How does an antibody grip a surface that mixes charges of both signs with greasy patches? Charged groups need partners to make up for the water they lose on binding, while hydrocarbon needs a close fit. That is the problem posed by this site on ribosomal protein L40E from Bacteroidota, where helices rich in lysine and arginine lie beside an acidic loop.

The target's sequence: MDIETARYITTYYYHLFSDEEKLALRHQHSTIKLSDREEDNHIKVTELYKEKGWLSDWQPALDLLKDGEDVFYINVAKRIMAESPHKVFLNYCSKCNGLARTPQAKQCRFCGYDWH

The starting antibody Fv: VH: EVQLQESGPSLVKPSQTLSLTCSVTGDSITRSENSWIRKFPGNKLEYMGYISSSGKRGYHPSLKSRISITRDTSKNQYYLQLNSVTTEDTATYYCARGDLQYWGQGTSVTVSS VL: DIVLTQSPATLSVTPGDSVSLSCRASQSIYMFLHWYQQKSHESPRLLIKYGETLESGIPSRFSGSGSGTDFTLSINSVETEDFGMYFCQQIKTNIYTFGGGTKLEIK

Predicted starting complex, target first:
Amino acid sequence: MDIETARYITTYYYHLFSDEEKLALRHQHSTIKLSDREEDNHIKVTELYKEKGWLSDWQPALDLLKDGEDVFYINVAKRIMAESPHKVFLNYCSKCNGLARTPQAKQCRFCGYDWH
Amino acid sequence: EVQLQESGPSLVKPSQTLSLTCSVTGDSITRSENSWIRKFPGNKLEYMGYISSSGKRGYHPSLKSRISITRDTSKNQYYLQLNSVTTEDTATYYCARGDLQYWGQGTSVTVSS
Amino acid sequence: DIVLTQSPATLSVTPGDSVSLSCRASQSIYMFLHWYQQKSHESPRLLIKYGETLESGIPSRFSGSGSGTDFTLSINSVETEDFGMYFCQQIKTNIYTFGGGTKLEIK
């Protein structure tokens, strides 16, 4: 599964995430927020968990992220498709077989085919 | 036990600068992000901006040209400055902390001639 | 810009009724949505974090559900202290935005 398809699934089918996968996404959001809002040498999110005694609660989510962001999204998307394929609408263009940007898109972003 | 209290003028004339103070007790302002939020007549809330734990600032795009958020760590206070106010800036102004779990009581500001 | 649309604008109910308040985002925000209550002459009070997590000290009659673009705040058996304004807030982007609010009022 390529990263673009994985991102499509994980963006639009968040309600199919496990509890640990939801925590992993929260951790990534906190990491990005601190990177955007704080100076470069700011304390890491995991050090904040340690200060609050939360690290054991977050460890399953950190384990899901151990091989990087792209691997996380690919693994989540693969699990969703293995367990609940009928709940996912992969909106492929009938003309060029490219994946549309969203499940609700009515025009191909690659060849311009319109299916309104 | 963290407490926030807004202070400043209740009436400001158009074109003047609105200056508000948030006084924080119970923890240092450098240990969390600190924010300003306002509520307009008609119950519309607007997140105005923040000053982060390390002192970096971010502002709502519509306010960016006339807003400044600063702090004085020795007084454990942070400040809002809003330049060139109009009647559209009439609102209740709140200081808030962290992920907005701690709020001040709010201070009502009227911009009128 | 992420726009949050709350509906209805006003909900008139009798104490003891169960209600649901809607918040719809203009694009997916995953679960990065908080709910607040604001009673007359009070500061906003955080109720629900991350779409579904009840804040400490909030009564269990409050619950949150939904993800992506469609979120619901539910109050099971409304009490007289629950009347007031309810706001959703997205926290996905660097500058947060709030919904327009739902007024919960006595019928």

Every structure and every effect on binding here comes from computation, with no experiment behind it. Numbering runs sequentially along each chain. Antibody residues are marked heavy or light, and unmarked residues belong to the target. Each trial mutates the parent, the best design so far.

Q: Assess whether heavy S54->R damages binding to the target.

A: It does; predicted binding suffers badly. In the parent, this CDR-H2 serine hydrogen-bonds to E38 through both backbone and side chain, and to the backbone of E39. Arginine might seem a natural partner for two glutamates, yet the variant yields no reliable model of the complex. A long side chain probably cannot reproduce such short-range bonds.

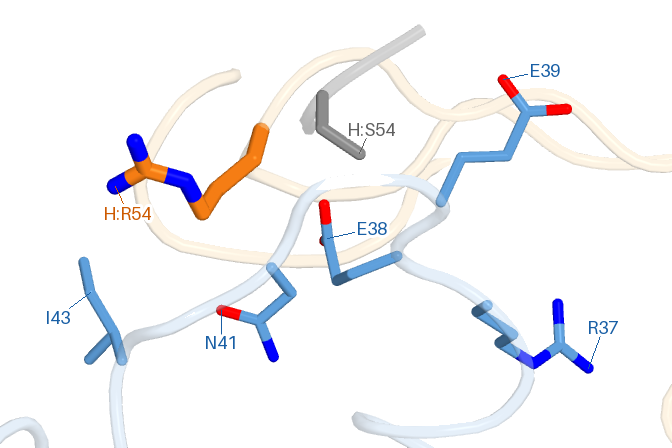
Heavy S54->R near target R37, E38 and E39, with the old side chain gray, the new one orange and target residues blue. Here and below, any dashes link polar atoms that lie close in one sampled model; a bond that most other predictions lack is treated as absent in the text.

Q: Does light Y30->I sacrifice binding strength?

A: No, predicted strength improves. The CDR-L1 tyrosine hydrogen-bonds to T11 and lies against T11 and L25. Isoleucine keeps only the packing with T11, and light Y96 loses a hydrogen bond to R37. These losses do not explain the gain, though a compact side chain may settle more easily here. Light I30 joins the parent.

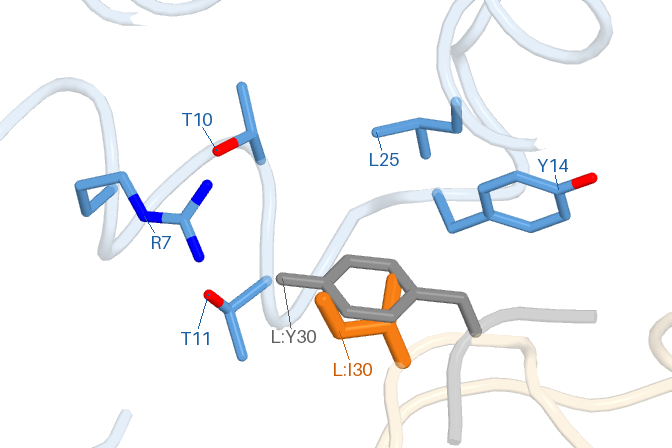
Light Y30->I beside target T11, Y14 and L25.

Q: How does heavy S53->R alter the interaction with the target?

A: It leaves the modelled interaction about the same. This CDR-H2 residue bonds to E38 through its backbone, which arginine preserves. Arginine also rests against E38 and I43 and forms a salt bridge with E51, but the cost of immobilizing a flexible side chain may cancel those additions. The parent keeps serine.

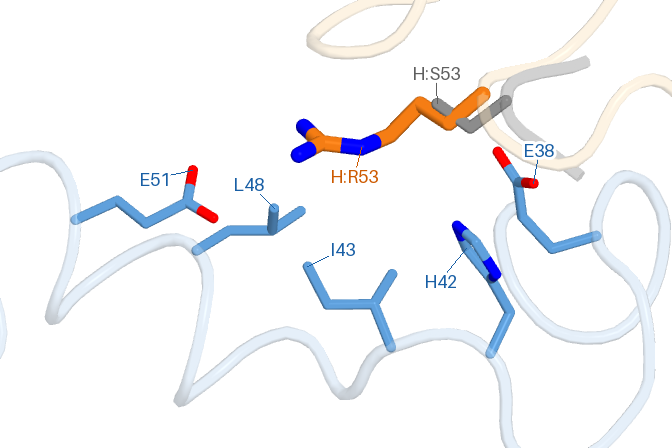
Heavy S53->R with target E38, I43 and E51.

Q: Is heavy E33->S harmful or helpful to the complex?

A: Very harmful, by prediction. The parent's CDR-H1 glutamate forms salt bridges with both K33 and R37. Serine has neither the charge nor the reach to replace them, which is probably why no dependable pose emerges.

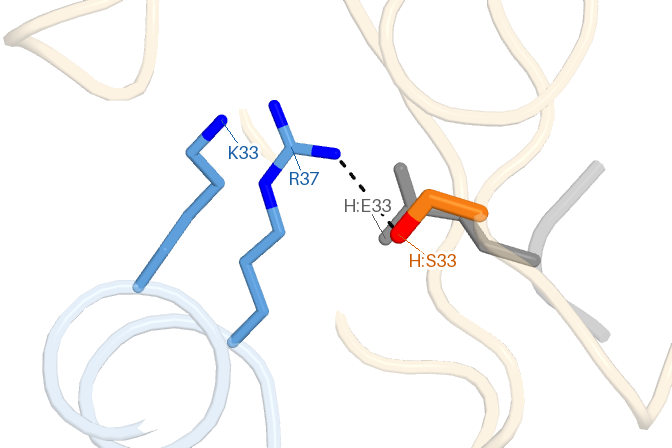
Heavy E33->S with target K33 and R37.

Q: Heavy S54->D: keep or toss, binding-wise?

A: Toss; expected binding is far worse. Serine's hydrogen bonds to E38 and E39 give way to an uncertain pose. Aspartate cannot donate as a hydroxyl does, and it brings negative charge to an acidic loop. Since arginine fails too, charge alone is unlikely to be the explanation.

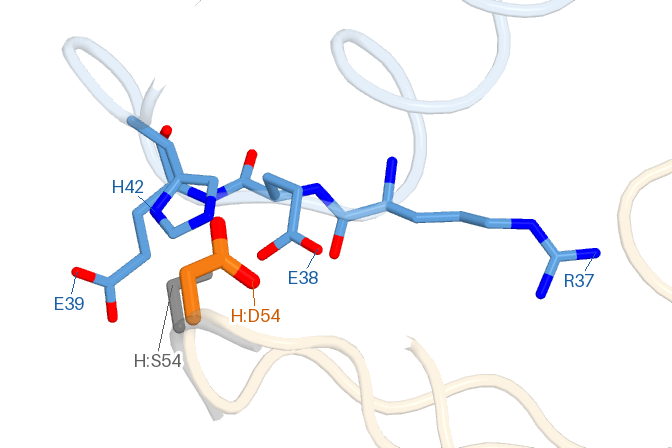
Heavy S54->D, laid onto the parent's pose, near target E38, E39 and H42.

Q: Assess whether heavy S52->H damages binding.

A: It does, and the predicted damage is large. This CDR-H2 serine hydrogen-bonds to E38 and to the backbone of R37. With histidine, the antibody cannot be placed with confidence. An imidazole can make hydrogen bonds, but it is probably too bulky so close to the target's main chain.

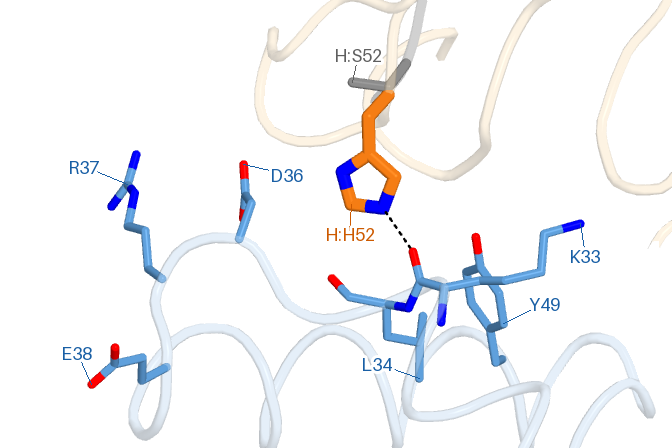
Heavy S52->H among target D36, R37 and E38.

Q: Does heavy S53->K sacrifice binding strength?

A: Yes, predicted strength falls. Lysine retains the backbone bond to E38 and leans on that residue, but lacks the E51 salt bridge and I43 contact that arginine makes. It seems to pay for a long, charged side chain without the same return.

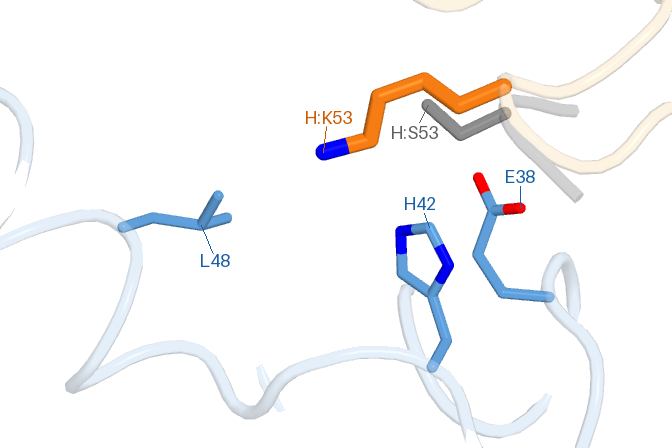
Heavy S53->K with target E38, H42 and L48.

Q: How does light M31->R alter the interaction?

A: The computed interaction is greatly diminished. Methionine in CDR-L1 nestles against Y14, L25 and R26, whereas the arginine variant has no trustworthy pose. A likely reason is that it puts a charge on a largely hydrophobic patch, next to the positive R26.

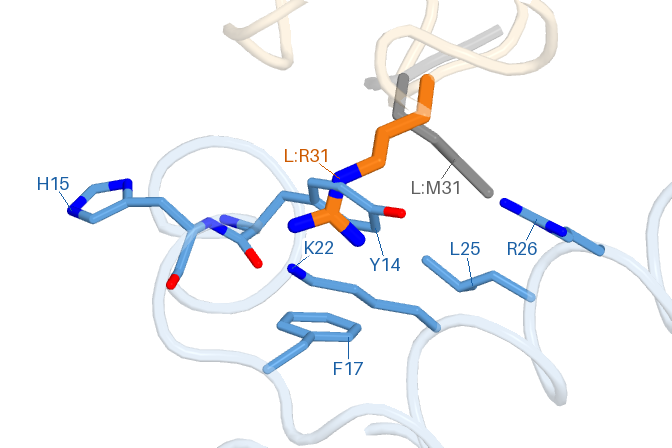
Light M31->R, laid onto the parent's pose, near target Y14, L25 and R26.

Q: Is heavy Y50->V harmful or helpful?

A: Harmful, with a large predicted loss. The CDR-H2 tyrosine lies against R37, and aromatic rings make good partners for arginine's flat, charged end. Valine is short and has no ring, so it probably leaves R37 unsupported. No convincing complex is modelled.

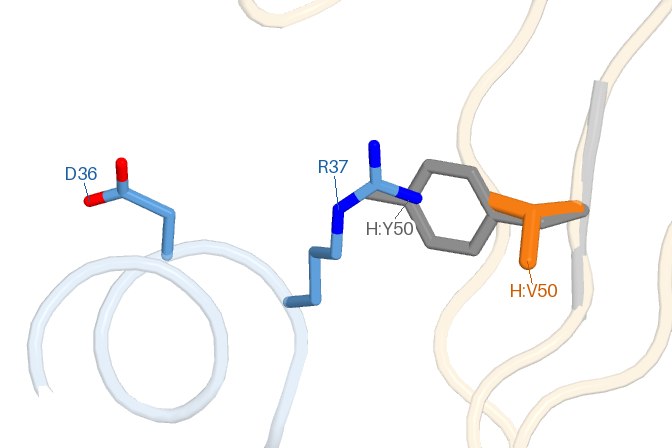
Heavy Y50->V, laid onto the parent's pose, beside target D36 and R37.

Q: Light F32->M: keep or toss?

A: Toss; predicted binding worsens sharply. The CDR-L1 phenylalanine packs against H29, and methionine leaves the pose in doubt. Both side chains are hydrophobic, which suggests that the flat, rigid ring is what matters.

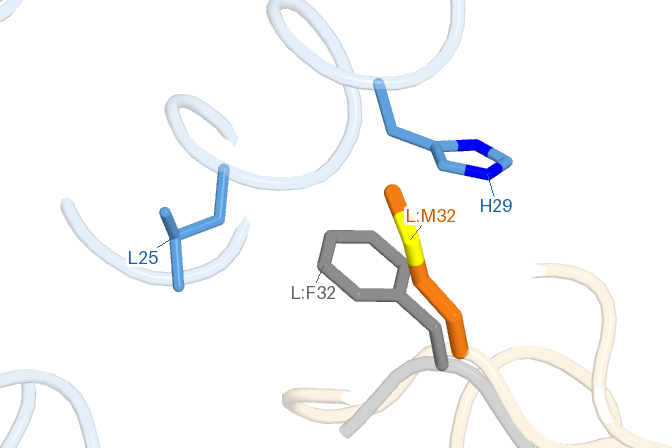
Light F32->M, laid onto the parent's pose, beside target L25 and H29.

Q: Assess whether light I91->D damages binding.

A: It doesn't; predicted binding improves. Isoleucine in CDR-L3 touches H29 and bonds to it through the backbone. Aspartate gives up the packing, keeps the bond and adds a salt bridge to K33, plausibly the source of the gain. Elsewhere, heavy R31 now meets K44, heavy Q101 meets K52 and light F32 meets L25. Light D91 joins light I30 in the parent.

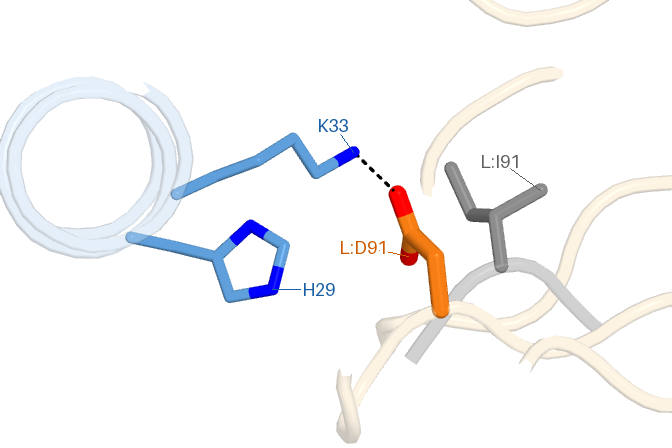
Light I91->D with target H29 and K33.

Q: Does heavy S32->Y sacrifice binding strength?

A: No, predicted strength is roughly preserved. The CDR-H1 serine only grazes V45 and L48, while tyrosine packs against L48 and heavy Q101 gains contact with W54. However, heavy E33 now sits near the like-charged E38, which may offset the benefit. The parent is unchanged.

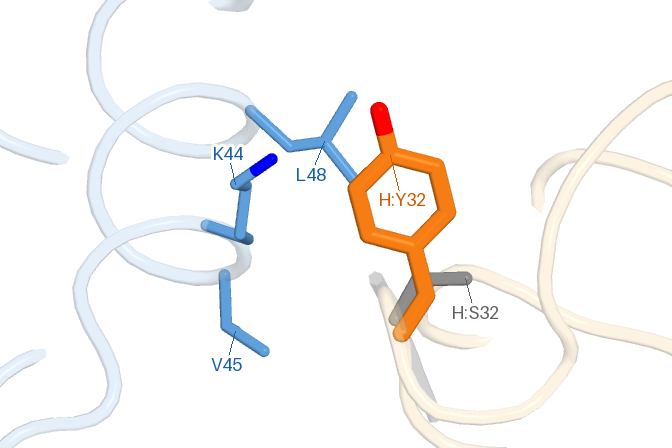
Heavy S32->Y near target K44, V45 and L48.

Q: How does light Y50->R alter the interaction?

A: The modelled interaction is much diminished. This CDR-L2 tyrosine rests on both R26 and W54. Arginine loses W54 and sets its positive charge beside that of R26. Heavy-chain contacts also shift, including a new salt bridge from heavy R31 to E51, without rescuing the design.

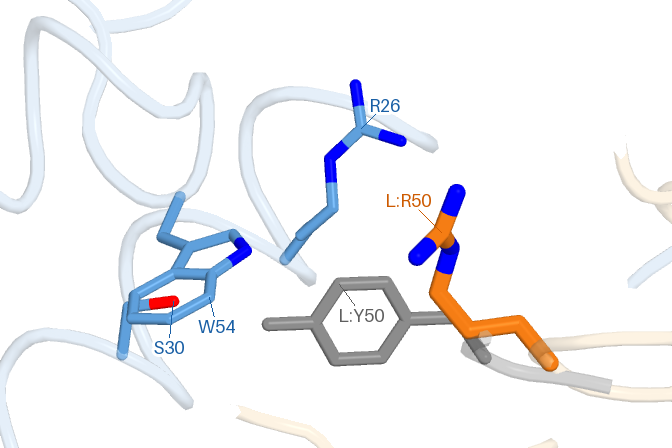
Light Y50->R with target R26, S30 and W54.

Q: Is light N94->K harmful or helpful?

A: Strongly harmful, in the prediction. Asparagine and lysine at this CDR-L3 position make the same backbone hydrogen bond to R37, so the contacts do not account for the loss. Repulsion between lysine and R37 is one possibility.

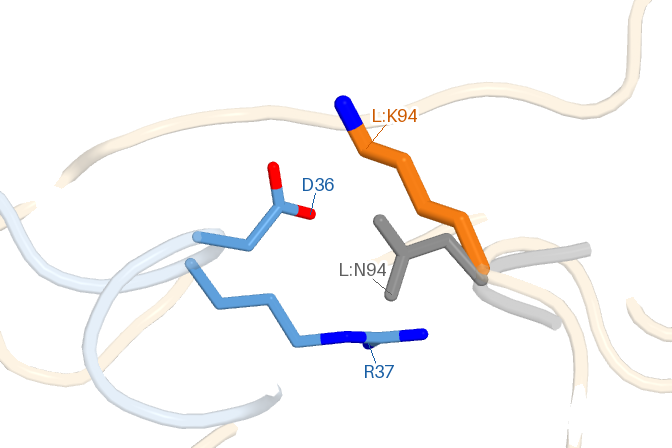
Light N94->K beside target D36 and R37.

Q: Heavy S54->Y: keep or toss?

A: Toss; expected binding drops steeply. Tyrosine packs against E39 and H42 but makes none of serine's hydrogen bonds to E38 and E39. The bonds from heavy Y47 to R37 and light T53 to R26 also disappear. With a base, an acid and an aromatic all failing here, the loop appears to need a small hydrogen-bond donor.

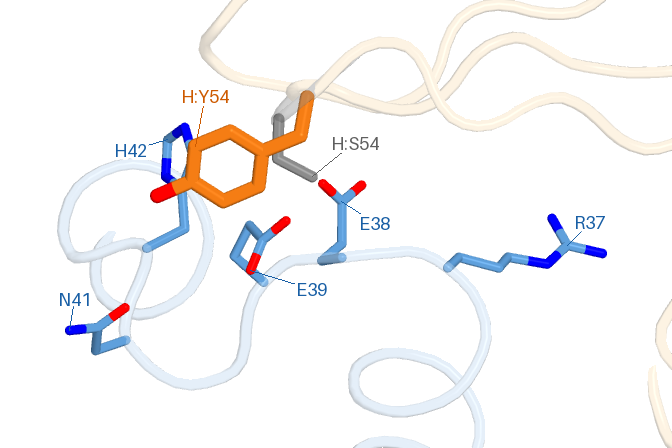
Heavy S54->Y near target E38, E39 and H42.

Q: Assess whether light Y50->L damages binding.

A: It does; computed binding suffers greatly. Leucine still touches R26 but loses tyrosine's contact with W54, and heavy Y47 and heavy K56 lose hydrogen bonds to R37 and D36. Leucine is uncharged, so repulsion cannot explain both failures at this position. The shared loss suggests a need for a ring that spans R26 and W54.

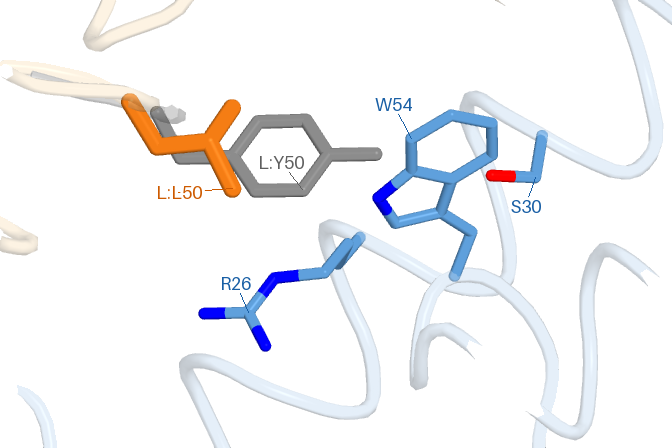
Light Y50->L with target R26, S30 and W54.

Q: Does light M31->D sacrifice binding strength?

A: Yes, much of the predicted strength is lost. Methionine packs against Y14 and L25. Aspartate still touches Y14, hydrogen-bonds to it and forms a salt bridge with R26, but both it and light F32 lose contact with L25. Since either charge fares badly here, hydrophobic coverage probably counts for more than an ion pair.

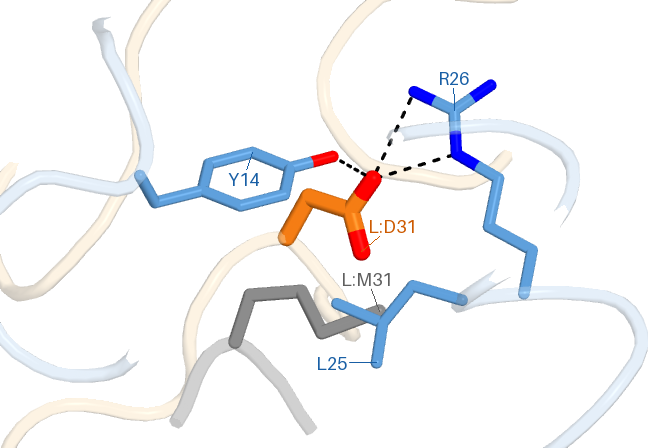
Light M31->D with target Y14, L25 and R26.

Q: How does light Y96->Q alter the interaction?

A: The predicted interaction is far weaker. The CDR-L3 tyrosine hydrogen-bonds to K33 while packing against R37. Glutamine offers only a hydrogen bond to R37, apparently a poor exchange for a side chain that engages both basic residues. The parent stands.

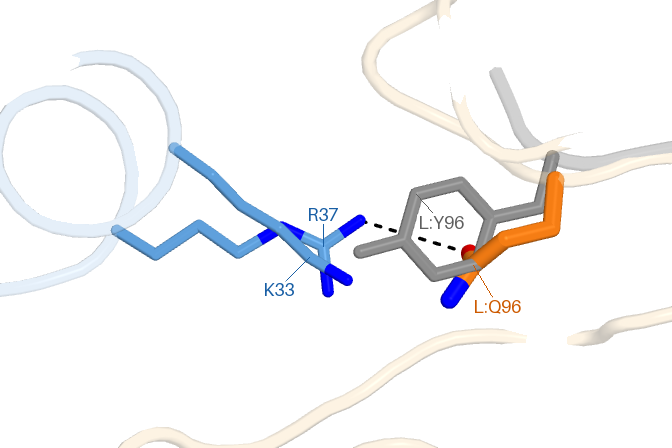
Light Y96->Q with target K33 and R37.

The best design overall is light Y30->I + light I91->D. It is predicted to bind far better than the starting antibody, and its interface is modelled with confidence.

Its sequence: VH: EVQLQESGPSLVKPSQTLSLTCSVTGDSITRSENSWIRKFPGNKLEYMGYISSSGKRGYHPSLKSRISITRDTSKNQYYLQLNSVTTEDTATYYCARGDLQYWGQGTSVTVSS VL: DIVLTQSPATLSVTPGDSVSLSCRASQSIIMFLHWYQQKSHESPRLLIKYGETLESGIPSRFSGSGSGTDFTLSINSVETEDFGMYFCQQDKTNIYTFGGGTKLEIK

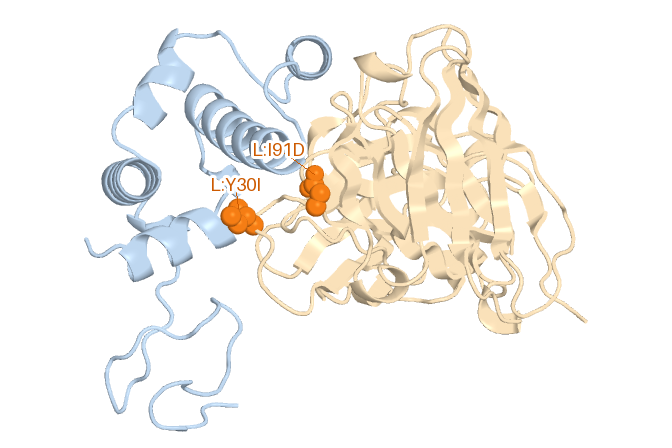
The final complex, with the target pale blue, the antibody pale orange and the side chains that differ from the start as orange spheres.

So what does this target want from a binder? Around K33 and R37, the predictions favor acids together with aromatic rings: glutamate at heavy 33, aspartate at light 91, and tyrosines at heavy 50 and light 96. Nearby, light 94 does much better as asparagine than as lysine. Against the E38 and E39 loop, they favor small hydroxyl donors at heavy 52 and heavy 54.

Along the helices, they favor a compact hydrophobe at light 30 against T11, methionine at light 31 over Y14 and L25, phenylalanine at light 32 against H29, and tyrosine at light 50 across R26 and W54. Heavy 32 tolerates tyrosine and heavy 53 tolerates arginine, though not lysine, with no clear gain at either.

The changes to avoid, by these predictions, are bulk or charge at heavy 52 and heavy 54, charge at light 31, and removal of the acid or the rings that meet K33, R37, H29 and R26. A new salt bridge seems to help only when the hydrogen bonds and hydrophobic fit around it largely survive.